User: The target is a SAV-6107-like HEPN domain-containing protein from Glycomycetaceae, possibly just one domain of it, and the binder is an 86-residue minibinder.

Target sequence: MQVKVNLQIPFVGGIEGTWEPDRAERDAAWELYVEMITRVSVVPLGADEGKAREALTSFYQLFAITREILRRHGPAVARGGSKRITFGRIAVAMLNGSVRPVLATWHPLLAAHEERRPDGVDTVAHERGWDRIDELRGEIDKVRRNLTDIAVLLGEVAGVESLLPGDLELPEPREGGAATPPASRRAAP

Starting binder: SSRVERELFDELADTLREVSGEAEEIIASPSFRDAVREAAATLARGNVSALEEFLIDSNLANVLEKYLSRDEVVDVLLALYLFAAR

Folding the sequences together gives this model.
């Protein structure tokens, strides 16, 4: 199974090439894909939907999610480093390039604004009144677009149709990749 | 603890030697050793959320970026993630 990769990740740059995921990498891709599509990380916020704080919290959770996936699947999903495309390289590039910069800049700034909330002012109203809220929402949207590109790739690698809104009526992914029965005791390294 | 710190240091040093011709300069630097000690202390506390917060706020990425390309930084950070996942 070969998958074409063409990702642009801030601060890391382009990841382009052919990914030949093994079974462990496909399983890891499935797990991360499910976590991403079920969280606010890839679902767009409308102008009046959700709080920026909740989006930042979801981005923080991707670190813990990714670490747990790496723990369950072991180093096999990550070997090769910069020499070839692997699940581990894509996942860490996502965290360090797409997610970490917005958290490092905006988590402390938003937290300082939250500390100033007056008694009796509801948290949503306080956040919407922040003079930097539109700037932060714009940065969150940029991160979400990058995460969406990554989620689409992970879904393809896992051999499933995309479950993102708007994709369910399109031609299905190639079934040839899903036709190989999984080895019941195939030991990855 | 000092055992975790030593093991993490060795793992990251091995990775640095694979990815960079400047590995020995980085390994010898006080800032790298201090960043590794901080990471090891976070891991020894056993709090998963503390590790995630450390990775976001840590000096390790900043120290590595002084010497390494962006791709090389990713490789070293991946080694930390794998170590932490043990």
């Amino acid at each position: 199974m070969q998958v074409k990769v063409n990702l642009q990740i801030p601060f890391v740059g382009g990841i382009e090439g052919t990914w030949e995921p093994d079974r462990a990498e496909r399983d890891a891709a499935w797990e991360l894909y499910v976590e991403m599509i079920t969280r606010v990380s890839v679902v767009p916020l409308g102008a009046d939907e959700g709080k920026a704080r909740e989006a930042l919290t979801s981005f923080y959770q991707l670190f813990a999610i990714t670490r747990e996936i790496l723990r369950r699947h072991g180093p096999a999903v990550a070997r090769g480093g910069s020499k070839r495309i692997t699940f581990g390289r894509i996942a860490v590039a996502m965290l360090n390039g797409s997610v970490r910069p917005v958290l490092a800049t905006w988590h402390p700034l938003l937290a300082a604004h939250e500390e100033r909330r007056p008694d009796g002012v509801d948290t949503v109203a306080h956040e919407r009144g922040w003079d930097r809220i539109d700037e932060l929402r714009g940065e969150i949207d940029k991160v979400r677009r990058n995460l969406t590109d990554i989620a689409v790739l992970l879904g393809e690698v896992a051999g499933v149709e995309s479950l993102l809104p708007g994709d369910l009526e399109l031609p299905e992914p190639r079934e040839g990749g899903a036709a190989t029965p999984p080895a019941s005791r195939r030991a990855a390294p | 603890s000092s055992r975790v710190e030593r093991e993490l240091f060795d793992e990251l040093a091995d990775t640095l030697r694979e990815v960079s011709g400047e590995a020995e300069e980085i390994i010898a630097s006080p800032s790298f050793r201090d960043a590794v000690r901080e990471a090891a202390a976070t891991l020894a506390r056993g709090n998963v959320s503390a590790l995630e917060e450390f990775l976001i706020d840590s000096n390790l990425a900043n120290v590595l970026e002084k010497y390494l390309s962006r791709d090389e930084v990713v490789d070293v950070l991946l080694a930390l993630y794998l170590f932490a996942a043990r």

What is the site like?

Expert: It is mostly helical. The target's Y60, F63, L70, V92, L95 and L103 offer hydrophobic surface, arginines such as R67, R89 and R100 add positive charge, and a strand contributes V12. The binder meets it mainly with helices 4 and 5. Every structure and every effect on binding here is computed by a predictive model, and none is measured.

User: Starting from that binder, what does E53F do in helix 4?

Expert: It is predicted to be helpful. The binder's E53 only grazes the target's Y60, whereas F53 rests against the target's F63 and R67. A phenyl ring suits both an aromatic neighbour and the long stem of an arginine, which probably explains the gain. The binder's D57 also picks up a hydrogen bond to target N96 and a salt bridge to target R100. This mutant becomes the running best.

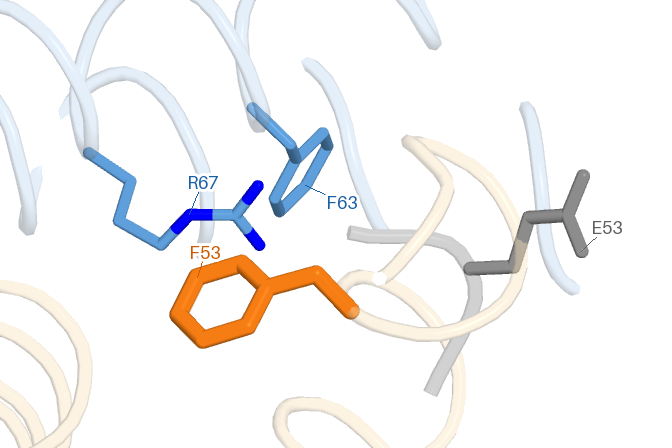
E53F near the target's F63 and R67 (blue), with the old binder laid onto the new pose, the old side chain gray and the new one orange. Dashes in these pictures mark polar contacts in a single prediction; some don't hold up in repeat predictions, and the text doesn't count them.

User: What about Y81H, in helix 5?

Expert: Predicted affinity is lower, so the tyrosine stays. The binder's Y81 nestles among the target's T66, L70, V92 and L95, but histidine reaches only V92. Its smaller, more polar ring seems a poor filling for this largely hydrophobic pocket. The salt bridge from binder D57 to target R100 disappears too.

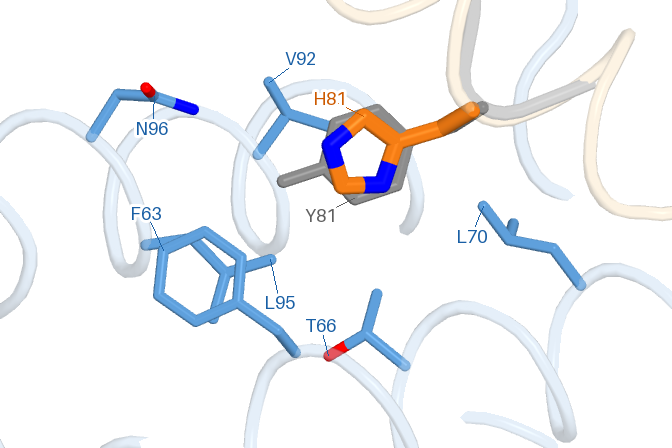
Y81H with the target's F63, T66, L70, V92, L95 and N96.

User: How does R70S fare?

Expert: The modelled interface improves, and the running best now carries E53F+R70S. The binder's R70, in helix 5, hydrogen bonds to the backbone of target F11 and leans on F11 and V12. Serine keeps the hydrogen bond and the V12 contact, giving up the packing on F11. The contacts alone don't explain the gain, though shedding a flexible positive side chain may help against an arginine-rich site.

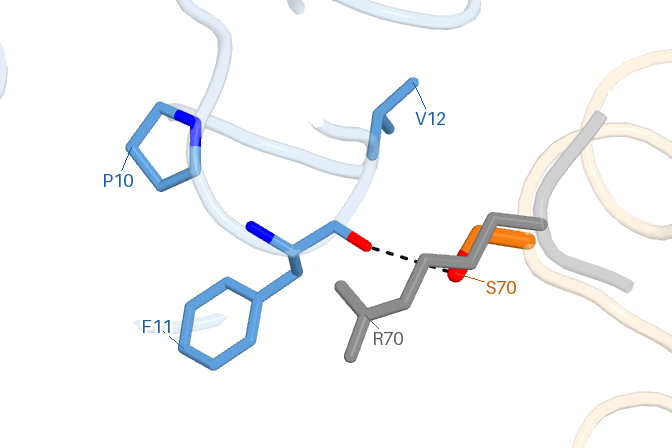
R70S beside the target's P10, F11 and V12.

User: And F54M, back in helix 4?

Expert: That mutant is inferior by the score and is dropped. The binder's F54 spans the target's Y60, F63, R100, L103 and A104, while methionine holds on to just F63 and L103. Methionine is hydrophobic too, but its narrow, flexible chain apparently cannot cover this patch as a broad ring does.

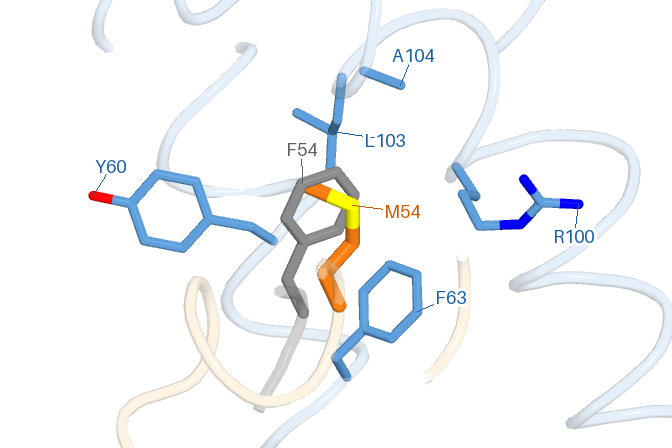
F54M with the target's Y60, F63, R100, L103 and A104.

User: What happens with N62D?

Expert: It is predicted to be harmless, but brings no gain. The binder's N62, in helix 4, hardly reaches the target's R100, and aspartate forms a salt bridge with it. The charges match, yet such a pair may earn little more than it costs to pull both groups away from water. The running best keeps N62.

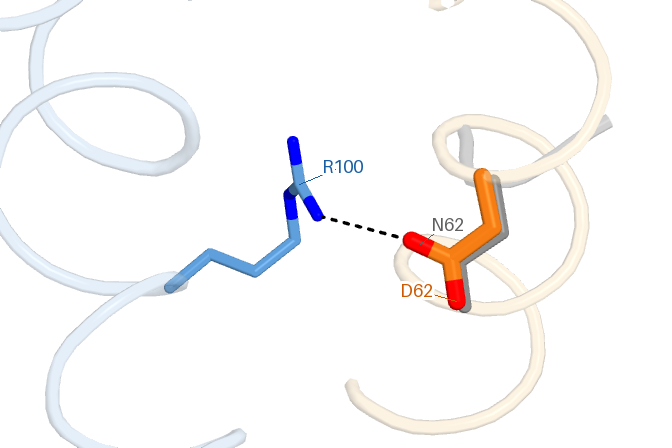
N62D next to the target's R100.

User: What does V74I do in helix 5?

Expert: Predicted affinity stays about the same. The binder's V74 sits on the target's V92 and A93, and the longer isoleucine also reaches V12 and R89. There seems to be room for another carbon, but the wider contact brings no advantage, and valine is retained.

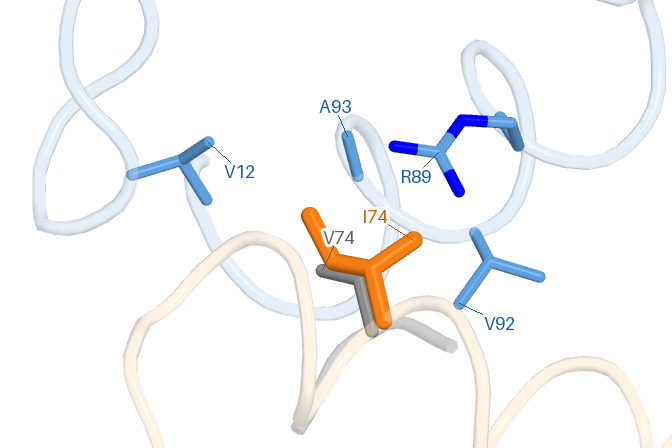
V74I among the target's V12, R89, V92 and A93.

User: How about F53W?

Expert: The modelled interface deteriorates, so F53 remains. Tryptophan still lies against the target's R67 but loses the F63 contact that phenylalanine makes. Binder L77 gains a contact with target V92, but the backbone hydrogen bond from binder V48 to target R67 goes, as does the packing of binder Y81 on target T66 and binder A84 on R67. The larger ring probably fits less well and unsettles its neighbours.

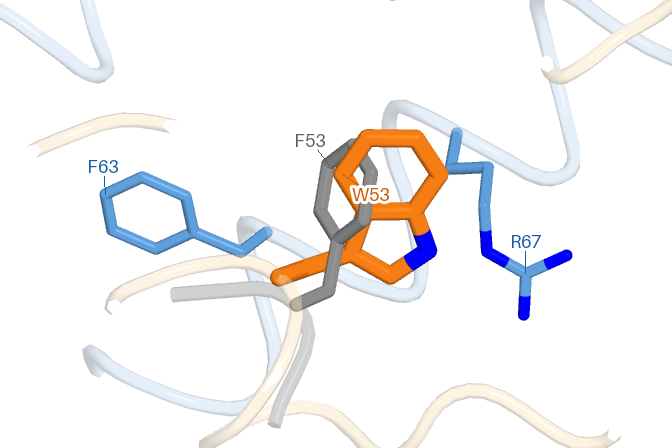
F53W with the target's F63 and R67.

User: What is the result of Y81V?

Expert: It is predicted to be very harmful and is discarded. The model cannot place this mutant on the target with confidence, so there are no new contacts to interpret. Valine is presumably too short to replace a ring that spans the target's T66, L70, V92 and L95. Hydrophobic character alone appears insufficient here.

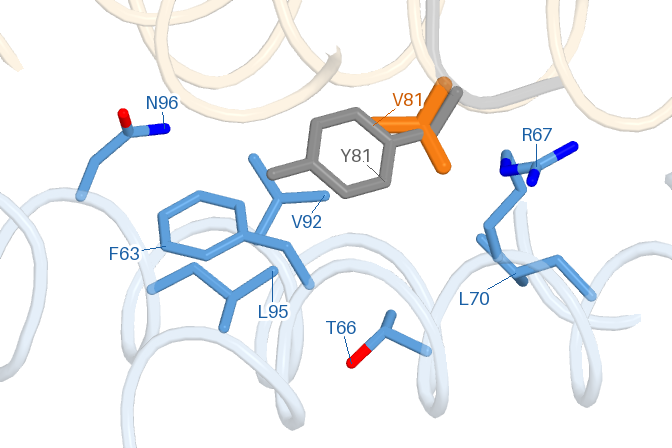
Y81V with the target's F63, T66, R67, L70, V92, L95 and N96.

User: And D75M, also in helix 5?

Expert: Predicted affinity is much lower. In the running best, the binder's D75 forms a salt bridge with the target's R89. Methionine touches target G81, S82 and R89 but cannot pair with the charge, and the bridge between binder D57 and target R100 is lost as well. Packing seems a poor substitute for an acid beside R89, and D75 is kept.

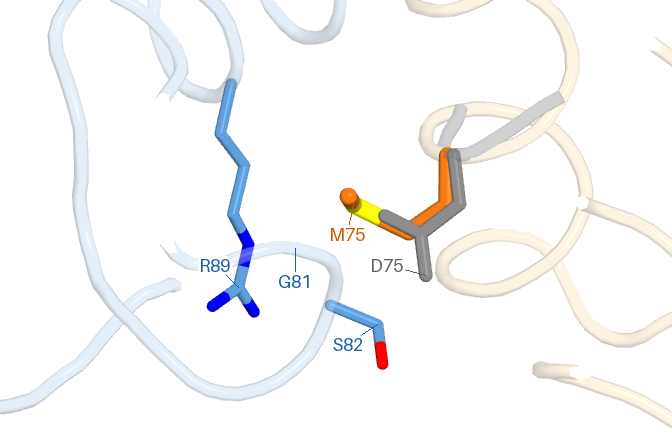
D75M near the target's G81, S82 and R89.

User: What does Y81R give?

Expert: A mutant that is far inferior by the score, with no reliable predicted placement on the target. The running best stands. Arginine has length, but in the tyrosine's position it would bring a charge toward the target's L70, V92 and L95, close to the positive R67. That mismatch is a plausible cause, though no contacts are available to confirm it.

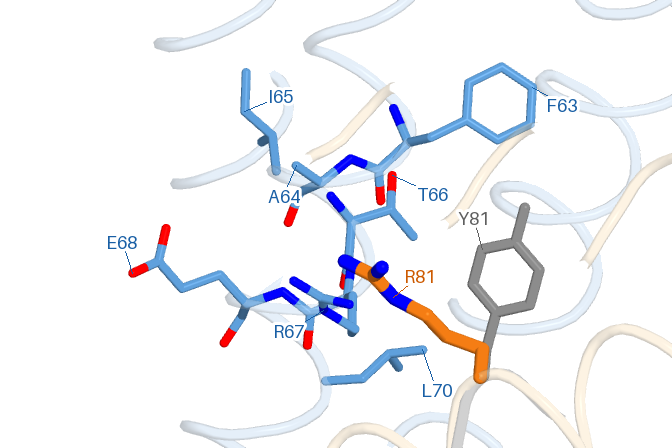
Y81R laid onto the earlier design's pose, with the target's F63, A64, I65, T66, R67, E68 and L70.

User: What about A50L, in helix 4?

Expert: The modelled interface deteriorates sharply, and alanine stays. The binder's A50 touches the target's Y60, and leucine extends to Q61 and A64 as well. Elsewhere, binder V48 loses its backbone hydrogen bond to target R67, binder A84 trades packing on R67 for such a bond, and binder D57 comes away from target F63. The extra bulk may be shifting the helix out of a close fit.

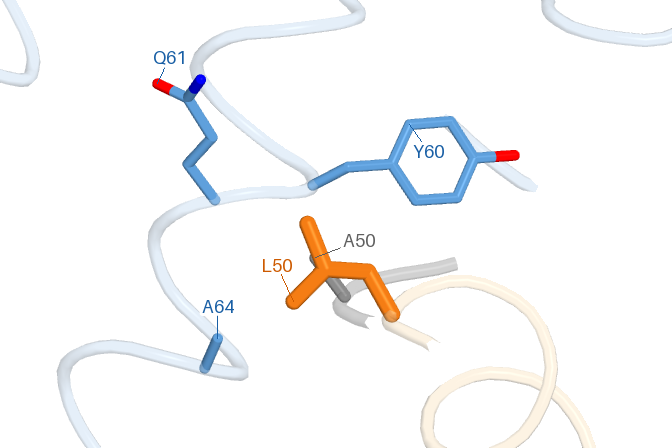
A50L against the target's Y60, Q61 and A64.

User: How does V74T compare?

Expert: It is predicted to be harmful and is not carried forward. Threonine keeps valine's contact with the target's V92 but loses A93. The shapes are similar, so the likely cause is a hydroxyl replacing a methyl on a nonpolar surface. That fits the tolerance for isoleucine here.

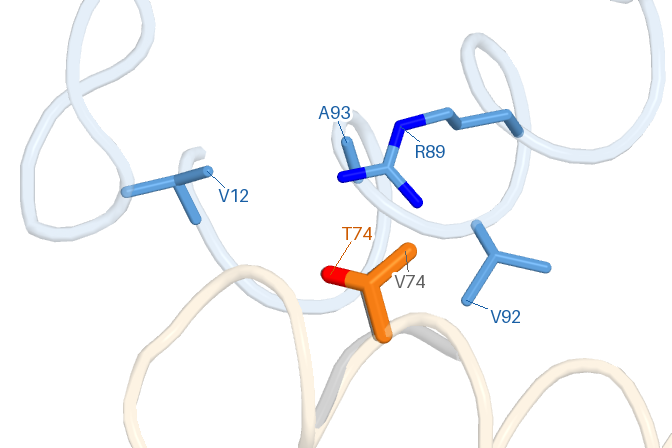
V74T with the target's V12, R89, V92 and A93.

User: And L51I, in helix 4?

Expert: The two designs are about level by the score, so the running best keeps L51. Leucine and isoleucine both rest on the target's Y60. They are alike in size and hydrophobicity, and this contact seems indifferent to where the chain branches.

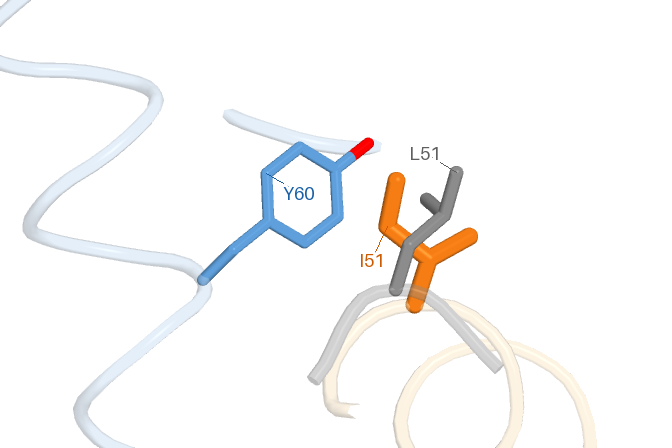
L51I beside the target's Y60.

User: What does D57H do in the same helix?

Expert: Predicted affinity is much higher, and the swap joins E53F+R70S in the running best. The binder's D57 touches target F63, hydrogen bonds to N96 and forms a salt bridge with R100. Histidine gives up the bridge, keeps the other interactions and adds packing on target L95 and N96. A ring that can both pack and hydrogen bond seems well matched to this partly polar spot.

Other contacts shift too, and may contribute. Binder L77 takes over from L78 on target V92, binder Y81 reaches target R67, and binder A84 replaces V48 in making a backbone hydrogen bond to R67. Binder S70 loses its bond to the backbone of target F11.

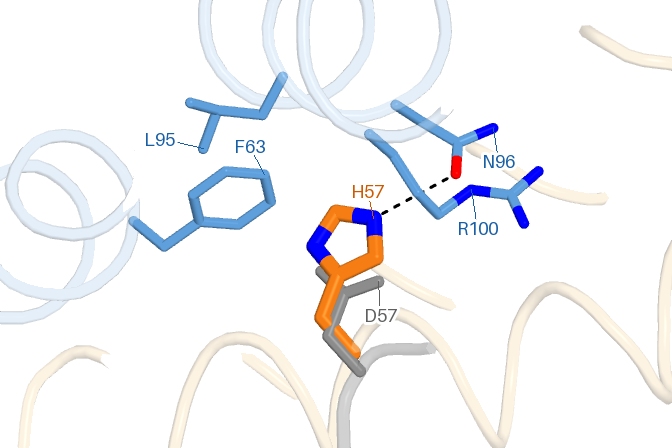
D57H with the target's F63, L95, N96 and R100.

User: How does V74I fare on this new background?

Expert: Again the modelled interface is essentially unchanged. Valine already touches the target's R89, V92 and A93 here, and isoleucine meets the same residues. Either branched hydrophobic side chain appears adequate, and V74 stays.

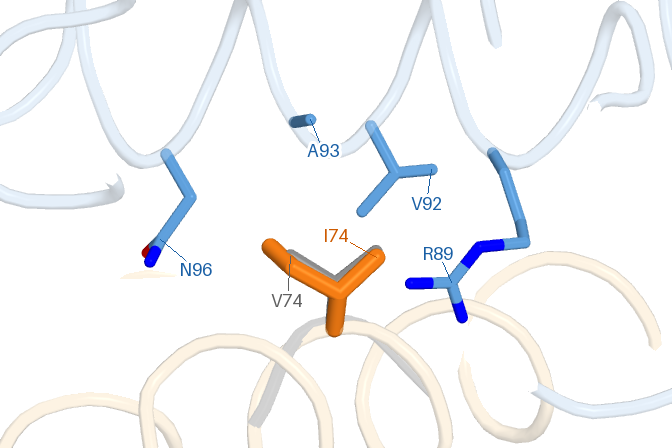
V74I with the target's R89, V92, A93 and N96.

User: What about Y81F?

Expert: It is predicted to be harmless, without being an advance, so Y81 is retained. Phenylalanine keeps the tyrosine's contacts with target T66, R67, L70, V92 and L95, and adds F63. Binder L78 regains target V92 as L77 leaves it, and binder H57 stops packing on target L95 and N96. Taken with the histidine, valine and arginine results, this suggests that the six-membered aromatic ring matters and the hydroxyl is dispensable.

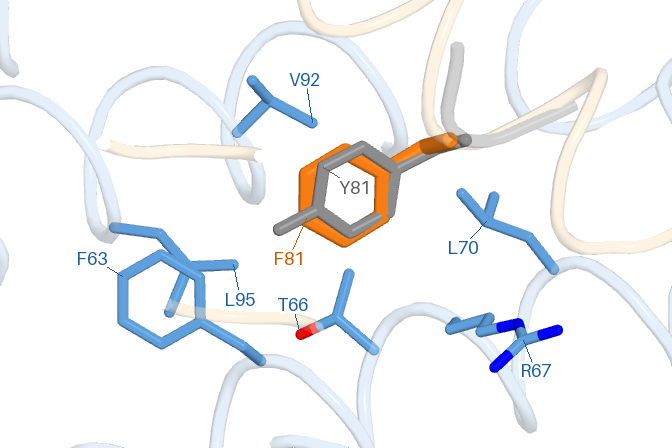
Y81F among the target's F63, T66, R67, L70, V92 and L95.

User: Which design is best overall?

Expert: E53F+R70S+D57H. It is far superior to the starting binder by the score, and its interface is predicted with confidence.

Final binder: SSRVERELFDELADTLREVSGEAEEIIASPSFRDAVREAAATLARGNVSALEFFLIHSNLANVLEKYLSSDEVVDVLLALYLFAAR

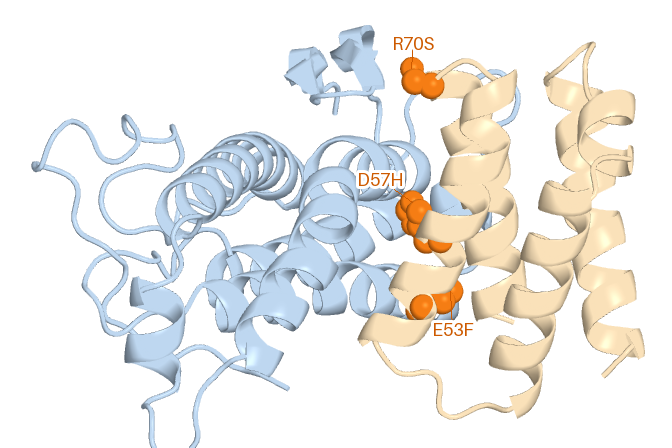
The whole final complex, with the target pale blue, the binder pale orange and the side chains that differ from the start as orange spheres.

User: So what does this target want from a binder?

Expert: The predictions favor well-fitted rings at the core. On binder helix 4, that means phenylalanine at 53 against target F63 and R67, phenylalanine at 54 across target Y60, F63, R100 and L103, and histidine at 57 packing on target F63 and L95 while hydrogen bonding to N96. On helix 5, binder position 81 needs tyrosine or phenylalanine for the pocket around target L70, V92 and L95.

Around that core, they favor a small residue at binder position 50, leucine or isoleucine at 51, serine over arginine at 70, valine or isoleucine at 74, and aspartate at 75 to pair with target R89.

They disfavor extra bulk at 50 or 53, methionine at 54 or 75, a polar group at 74, and a short, charged or more polar replacement at 81. More contacts alone do not raise predicted affinity, and salt bridges depend on their setting: the one to target R89 appears worth protecting, while those to R100 from binder positions 57 and 62 appear dispensable.